Designing a minibinder against a dirigent protein

The target, a dirigent protein from flowering plants (Mesangiospermae): MAETPTTKKSLSFFGLLGMTDNILTEGPEPTSTYLGRSQGLLAASSQEEFTLVMATSFVFKGGNFSGSSLSVLGRNPFMDLVELPIVGGTGAFRFACGFAVVKTHWVNTATHDLIEEYHMTVMHY

The starting binder, 89 residues long: SIRIYKDKDDPNLYLVEMTGYVLASPIRWFLVWMDGDGEFWALDLKTGEIFNIEEAAARAASEGESEDARARRLFARRILPILRYAKNN

Structure prediction before any mutation:
Amino acid sequence: MAETPTTKKSLSFFGLLGMTDNILTEGPEPTSTYLGRSQGLLAASSQEEFTLVMATSFVFKGGNFSGSSLSVLGRNPFMDLVELPIVGGTGAFRFACGFAVVKTHWVNTATHDLIEEYHMTVMHY
Amino acid sequence: SIRIYKDKDDPNLYLVEMTGYVLASPIRWFLVWMDGDGEFWALDLKTGEIFNIEEAAARAASEGESEDARARRLFARRILPILRYAKNN
Repeated sequence: MAETPTTKKSLSFFGLLGMTDNILTEGPEPTSTYLGRSQGLLAASSQEEFTLVMATSFVFKGGNFSGSSLSVLGRNPFMDLVELPIVGGTGAFRFACGFAVVKTHWVNTATHDLIEEYHMTVMHY
Repeated sequence: SIRIYKDKDDPNLYLVEMTGYVLASPIRWFLVWMDGDGEFWALDLKTGEIFNIEEAAARAASEGESEDARARRLFARRILPILRYAKNN
């Protein structure tokens, strides 16, 4: 599990671990309705290029799906358009499957914060 | 926006299309390794701080805790069970 200097030499950062806990909203504007949080663990998973495997849950705290969650587990190569499989969910999304398409909506060039847009297509019972 | 569809052939099946937005703050990155004595260490890439994962995970939350120390503690608590399982199997 532990990685040492190899990640720096390859520019792949192989074995590097990351943690996220981000706000999820209905729209991109600062005044947009709060939906919950996007929380995840990321790992640099390629020795040859910088790419991530990510395990991220969307936890809904408001709106139609409050108390429910959706989870993705997939490869994120940091391209303009990324597809991530939905591997399941809880609450209203029990037995969920589907996919999410992710793209960058906006970038704050001063802080390097960004707004990601998620289009989720979910099938569930 | 949220759109909910029912399958005409299977009334218990739902298709949901939704759009959501994530304010993605910079990811907090750590390098993790195990030393020759079997102890787990991490480098906090934001600050350059090297810390013992077991020690950080055991630390109690405090009012005086910096944002960076809190991030290291929470990371350590999340990863330590995984590291212990891997070491023992």

The site consists mostly of target strands, notably Leu16 to Thr25 and Asp113 to His124, which mix hydrophobic and polar side chains. Every structure and outcome here is computed, and none comes from a binding experiment. Each round alters the template, meaning the best design so far.

Round 1. L83M changes the binder's second helix. The starting design cannot be placed reliably on the target, so its contacts are unknown. Is the variant a weaker or stronger partner? Result: Apparently neither, by prediction. Its position remains uncertain, and the template stays.

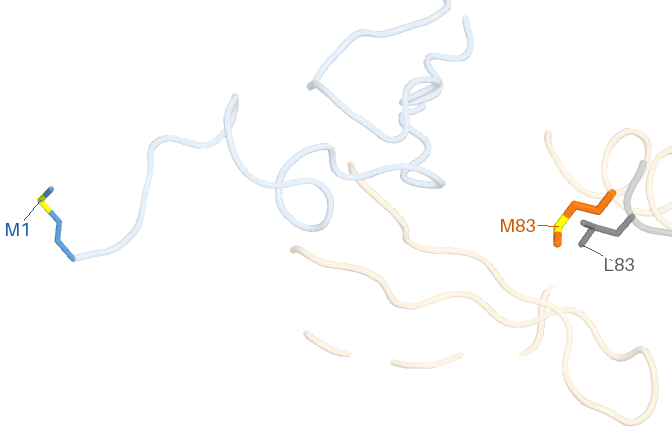
L83M near target Met1, with the old side chain gray, the new one orange and the target blue. Dashes in these pictures mark polar contacts in a single prediction; the text follows the consensus of the predictions, so the two can differ.

Round 2. E17W and V32N alter the binder's first and second strands, at residues with no established contacts. Is the variant likely to gain or lose affinity? Result: It is predicted to lose affinity and is dropped. No dependable contacts explain why.

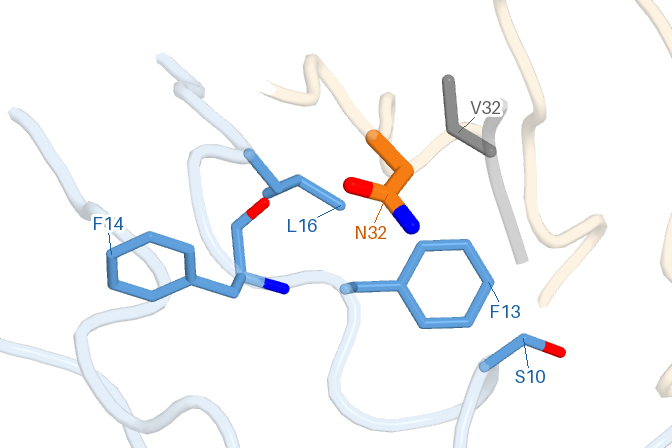
V32N near target Phe13, Phe14 and Leu16, with the old binder overlaid on the new pose.

Round 3. L13I reshapes a binder loop residue whose partners are unknown. In what direction, if any, would it move binding? Result: Predicted binding stays put, as does the template. The binder still finds no clear position.

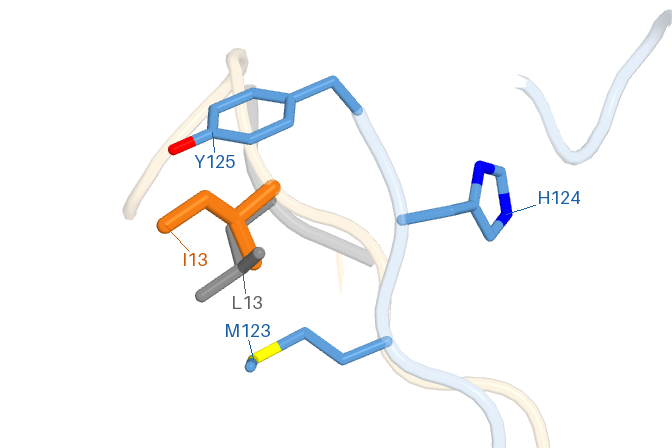
L13I near target Met123, His124 and Tyr125.

Round 4. Assume W33F shrinks an aromatic residue in the binder's second strand, again without known contacts. Is binding predicted to drop? Result: No, it is predicted to stay level. Placement remains unresolved, and the substitution is set aside.

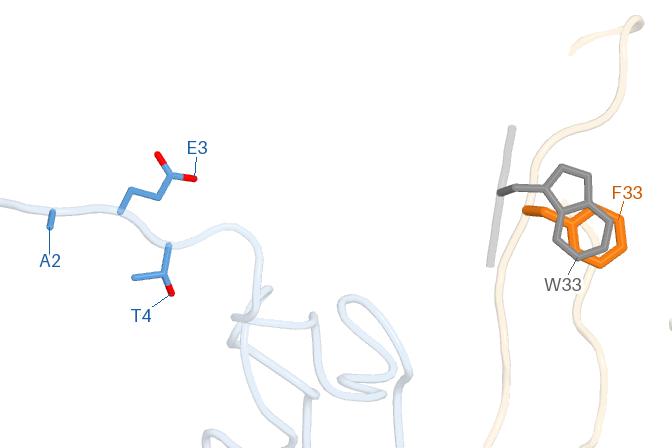
W33F near target Ala2, Glu3 and Thr4.

Round 5. G20L adds a side chain to the binder's first strand, where Gly20 has no established partners. Does it leave binding better or worse? Result: Better, by prediction, and G20L enters the template. The binder now has a defined position, with Leu20 against target Leu24 and Phe60 and its backbone hydrogen-bonded to that of target Tyr118. Leucine probably fills a hydrophobic space while favoring a strand shape more than flexible glycine does.

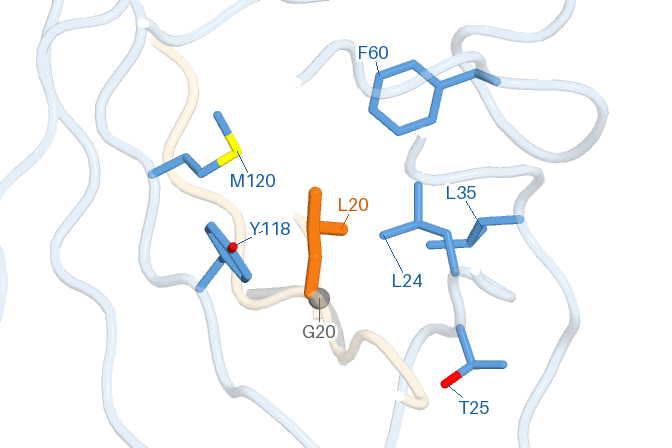
G20L among target Leu24, Phe60, Tyr118 and Met120.

Round 6. Y14Q, V16N and T19N put amides along the first strand. Binder Tyr14, Val16 and Thr19 touch target His124, Phe65 and Glu117, respectively. Is this variant a weaker or stronger partner? Result: Neither, the prediction suggests, so the template stands. Backbone bonds to target His124 and Val122 persist, while binder Asn16 and Asn19 hydrogen-bond to target His124 and His119. Backbone pairing may matter more than side-chain identity here.

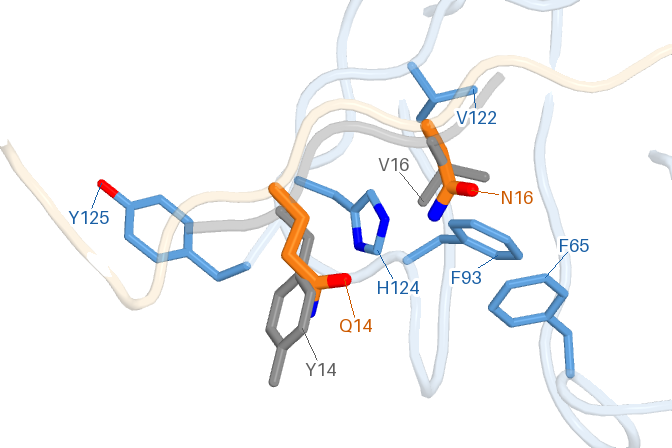
V16N and Y14Q near target Phe65, Val122 and His124.

Round 7. I79V shortens a binder helix residue resting on target Leu17 and Leu41. Is affinity likely to be gained or lost? Result: Likely neither; predicted affinity holds, and the template is unchanged. Binder Val79 only grazes target Leu17, suggesting that the fuller contact is dispensable.

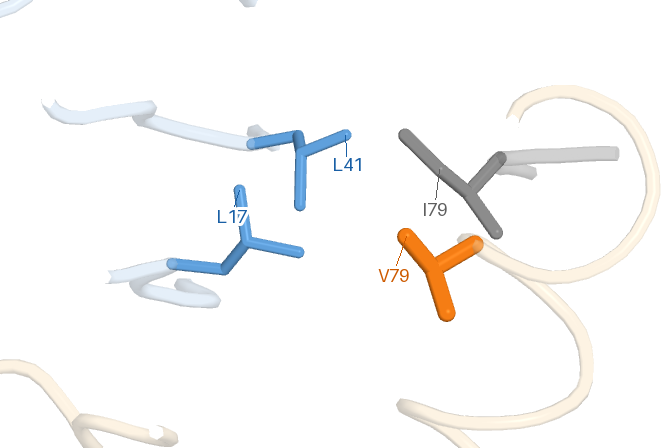
I79V beside target Leu17 and Leu41.

Round 8. I53V trims a residue in the binder's first helix that has no lasting target contact. Which way, if any, would binding move? Result: Neither way, as modelled, and the template stays. Binder Val53 also lacks a steady partner, and contact shifts elsewhere bring no evident net change.

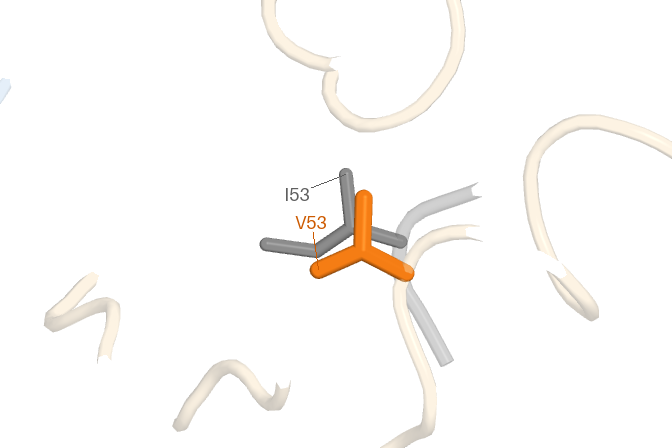
I53V, with the old binder overlaid on the new pose and no target residue close enough to draw.

Round 9. Assume W29T replaces the binder's second-strand tryptophan that lies against target Leu16, Leu17, Gly18 and Leu52. Is binding predicted to drop? Result: Yes, it is predicted to drop, so the template keeps Trp29. The variant can no longer be placed reliably. Small, polar threonine probably cannot cover the hydrophobic patch that the broad indole ring spans.

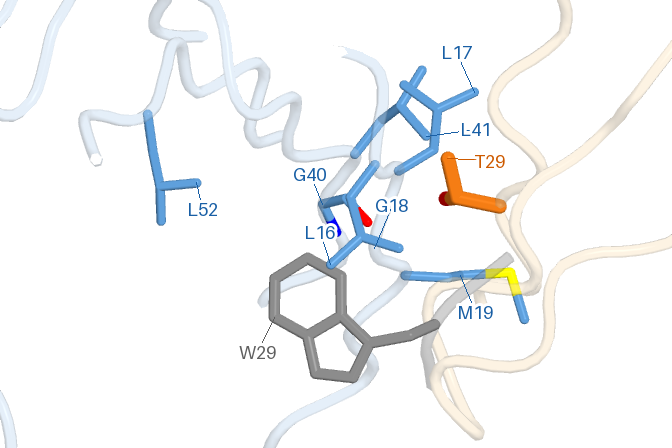
W29T overlaid on the earlier design's pose, near target Leu16, Leu17, Gly18 and Leu52.

Round 10. K8E reverses the charge of a binder loop residue with no regular target partner. Is binding left better or worse? Result: Neither; predicted binding looks about equal, and the substitution is not kept. Binder Glu8 also makes no steady contact, which may explain why the charge matters little.

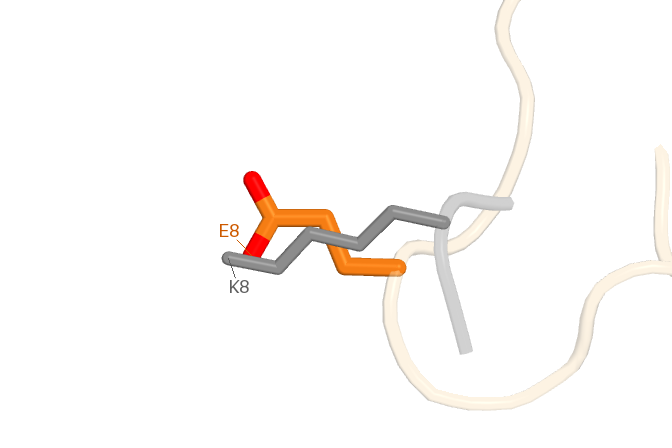
K8E, with no target residue near enough to show.

Round 11. Y14H, A24V and R28M change binder residues whose backbones pair with target His124, Leu114 and Met19, respectively. Is the variant a weaker or stronger partner? Result: Apparently neither, as computed, and the template stands. All three pairings survive. Binder Val24 adds packing against target Leu114 and Glu116, and binder Met28 against target Met19, but these additions seem to count for little.

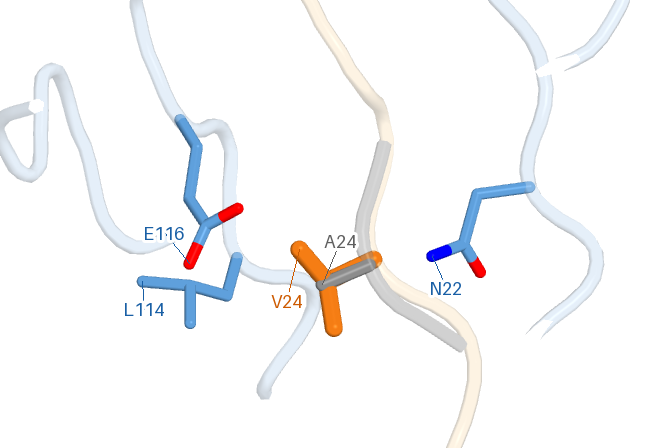
A24V near target Asn22, Leu114 and Glu116.

Round 12. Y21V and R28T introduce short, branched side chains. Binder Tyr21 lies against target Glu26, Gly27, Pro28, Ile115 and Glu117, hydrogen-bonding to the last, while binder Arg28 pairs with the backbone of target Met19. Is the variant likely to gain or lose affinity? Result: A loss is predicted, and both substitutions are discarded. The binder's position becomes uncertain. Removing the ring's broad contact is a plausible cause, though R28T may contribute.

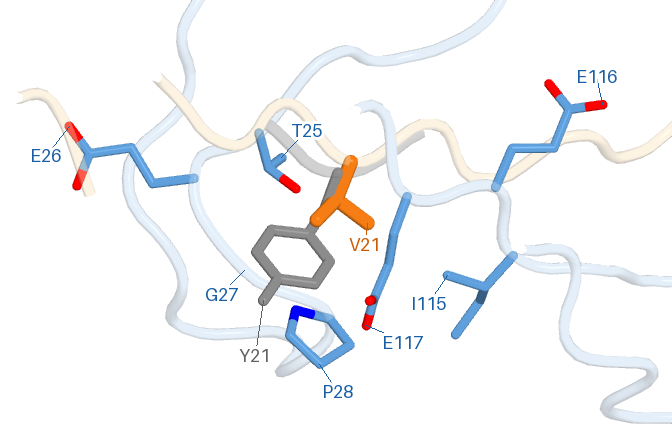
Y21V near target Glu26, Pro28, Ile115 and Glu117.

Round 13. T19M and L31R replace binder strand residues touching target Glu117 and Leu16, respectively. In what direction, if any, would binding move? Result: Upward, by prediction, and both join the template. Binder Met19 reaches target His119 as well as Glu117, and binder Arg31 still touches target Leu16. Binder Trp29 gains target Phe13 and Phe50, although hydrogen bonds to target Met19 and Asn22 disappear. Fuller burial of the tryptophan may help, but neither substitution can be credited alone.

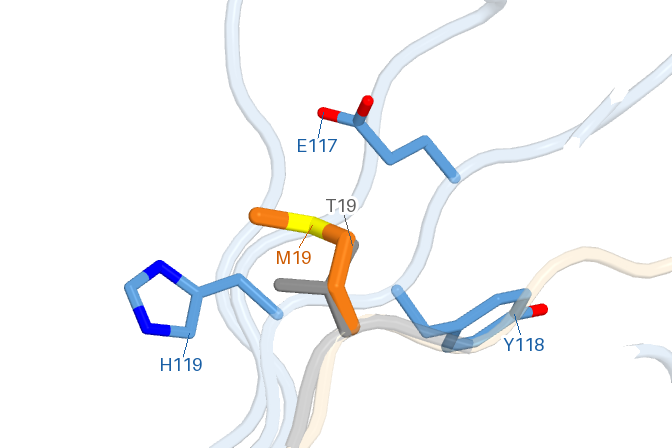
T19M beside target Glu117, Tyr118 and His119.

Round 14. Assume Y21W and R28G are introduced. Binder Tyr21 spans the surface around target Pro28 and Ile115, while binder Arg28 now only brushes target Leu17, Gly18 and Met19. Is binding predicted to drop? Result: Yes, it is predicted to drop sharply, and the template stays. No reliable placement remains. Tryptophan may be too bulky here, or glycine may loosen the second strand; the two effects cannot be separated.

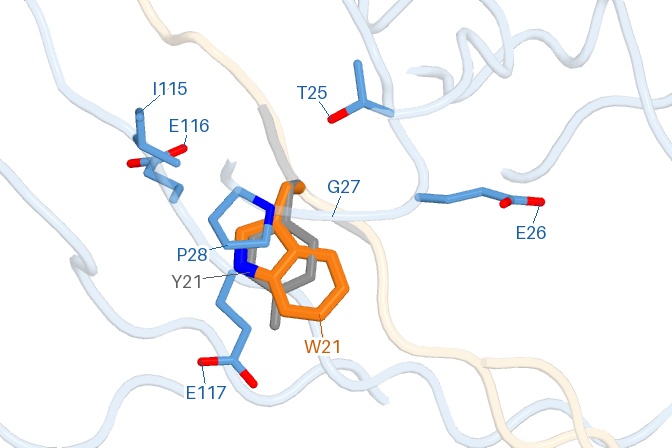
Y21W near target Glu26, Pro28, Ile115 and Glu117.

Round 15. I2Y, Y21F and R31A alter binder residues touching target Phe65, the surface around Glu117, and Leu16, respectively. Do they leave binding better or worse? Result: Neither; modelled binding is about equal, and none is kept. Binder Tyr2 adds a hydrogen bond to target Asn64, and binder Ala31 scarcely reaches target Leu16. Binder Phe21 retains the ring's packing without the hydrogen bond to target Glu117, suggesting that the ring matters more than the hydroxyl.

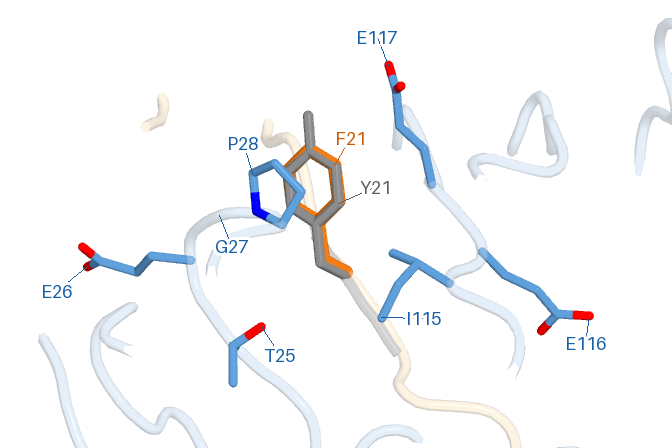
Y21F near target Glu26, Pro28, Ile115 and Glu117.

Round 16. M19T, S25G and R78M come together. Binder Met19 touches target Glu117 and His119, binder Ser25 hydrogen-bonds to target Asp113, and binder Arg78 touches target Met19 and forms a salt bridge with target Asp21. Is the variant a weaker or stronger partner? Result: Stronger, the prediction indicates, and it becomes the template. Binder Thr19 keeps target Glu117, the backbone of binder Gly25 bonds to target Asn22, and binder Met78 rests on target Met19 and Leu41. Binder Ile27 also gains target Gly18 and Thr20. A more pliable loop and a more hydrophobic helix face may outweigh the lost polar bonds, though no substitution is isolated.

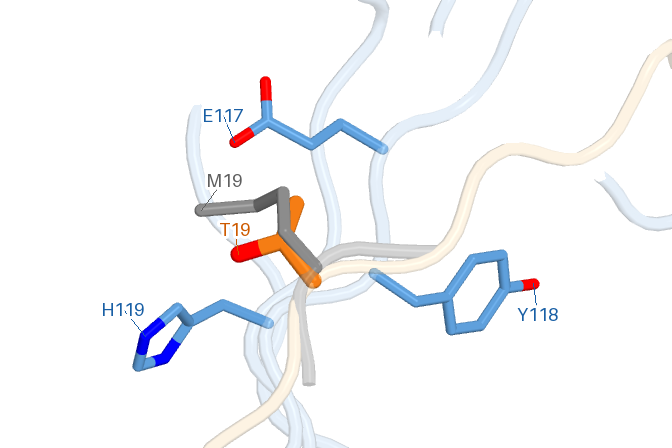
M19T beside target Glu117, Tyr118 and His119.

The best design overall carries G20L, S25G, L31R and R78M, with position 19 back to threonine. It is predicted to bind far better than the start, with moderate confidence in the interface.

Its sequence: SIRIYKDKDDPNLYLVEMTLYVLAGPIRWFRVWMDGDGEFWALDLKTGEIFNIEEAAARAASEGESEDARARRLFARMILPILRYAKNN

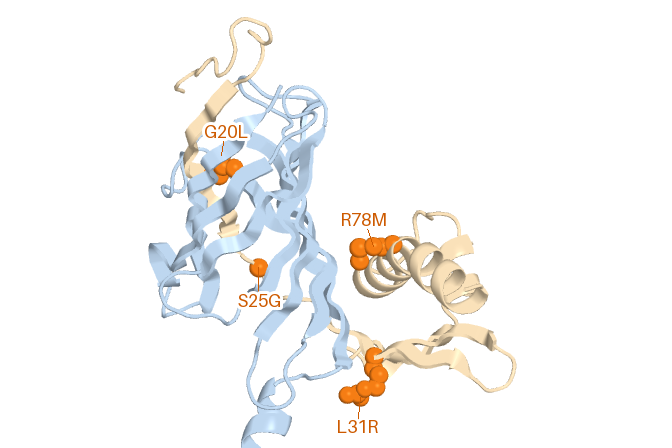
The final complex, with the target pale blue, the binder pale orange and side chains that differ from the start as orange spheres.

What does this target want from a binder? The predictions favor backbone pairing, with the binder's first strand along target Leu114 to His124 and its second along target Leu17 to Met19. Three binder side chains appear to carry the interface: a leucine at 20 against target Leu24 and Phe60, a tyrosine or phenylalanine at 21 against target Pro28 and Ile115, and a tryptophan at 29 over target Leu16 and Leu52. Single substitutions support positions 20 and 29. The evidence for 21 comes from combined changes, as does that for binder Gly25, Arg31 and Met78.

The predictions tolerate varied side chains at binder positions 14, 16, 19 and 24. They disfavor glycine at 20, a small polar residue at 29, and shrinking or enlarging the aromatic side chain at 21 while also shortening residue 28.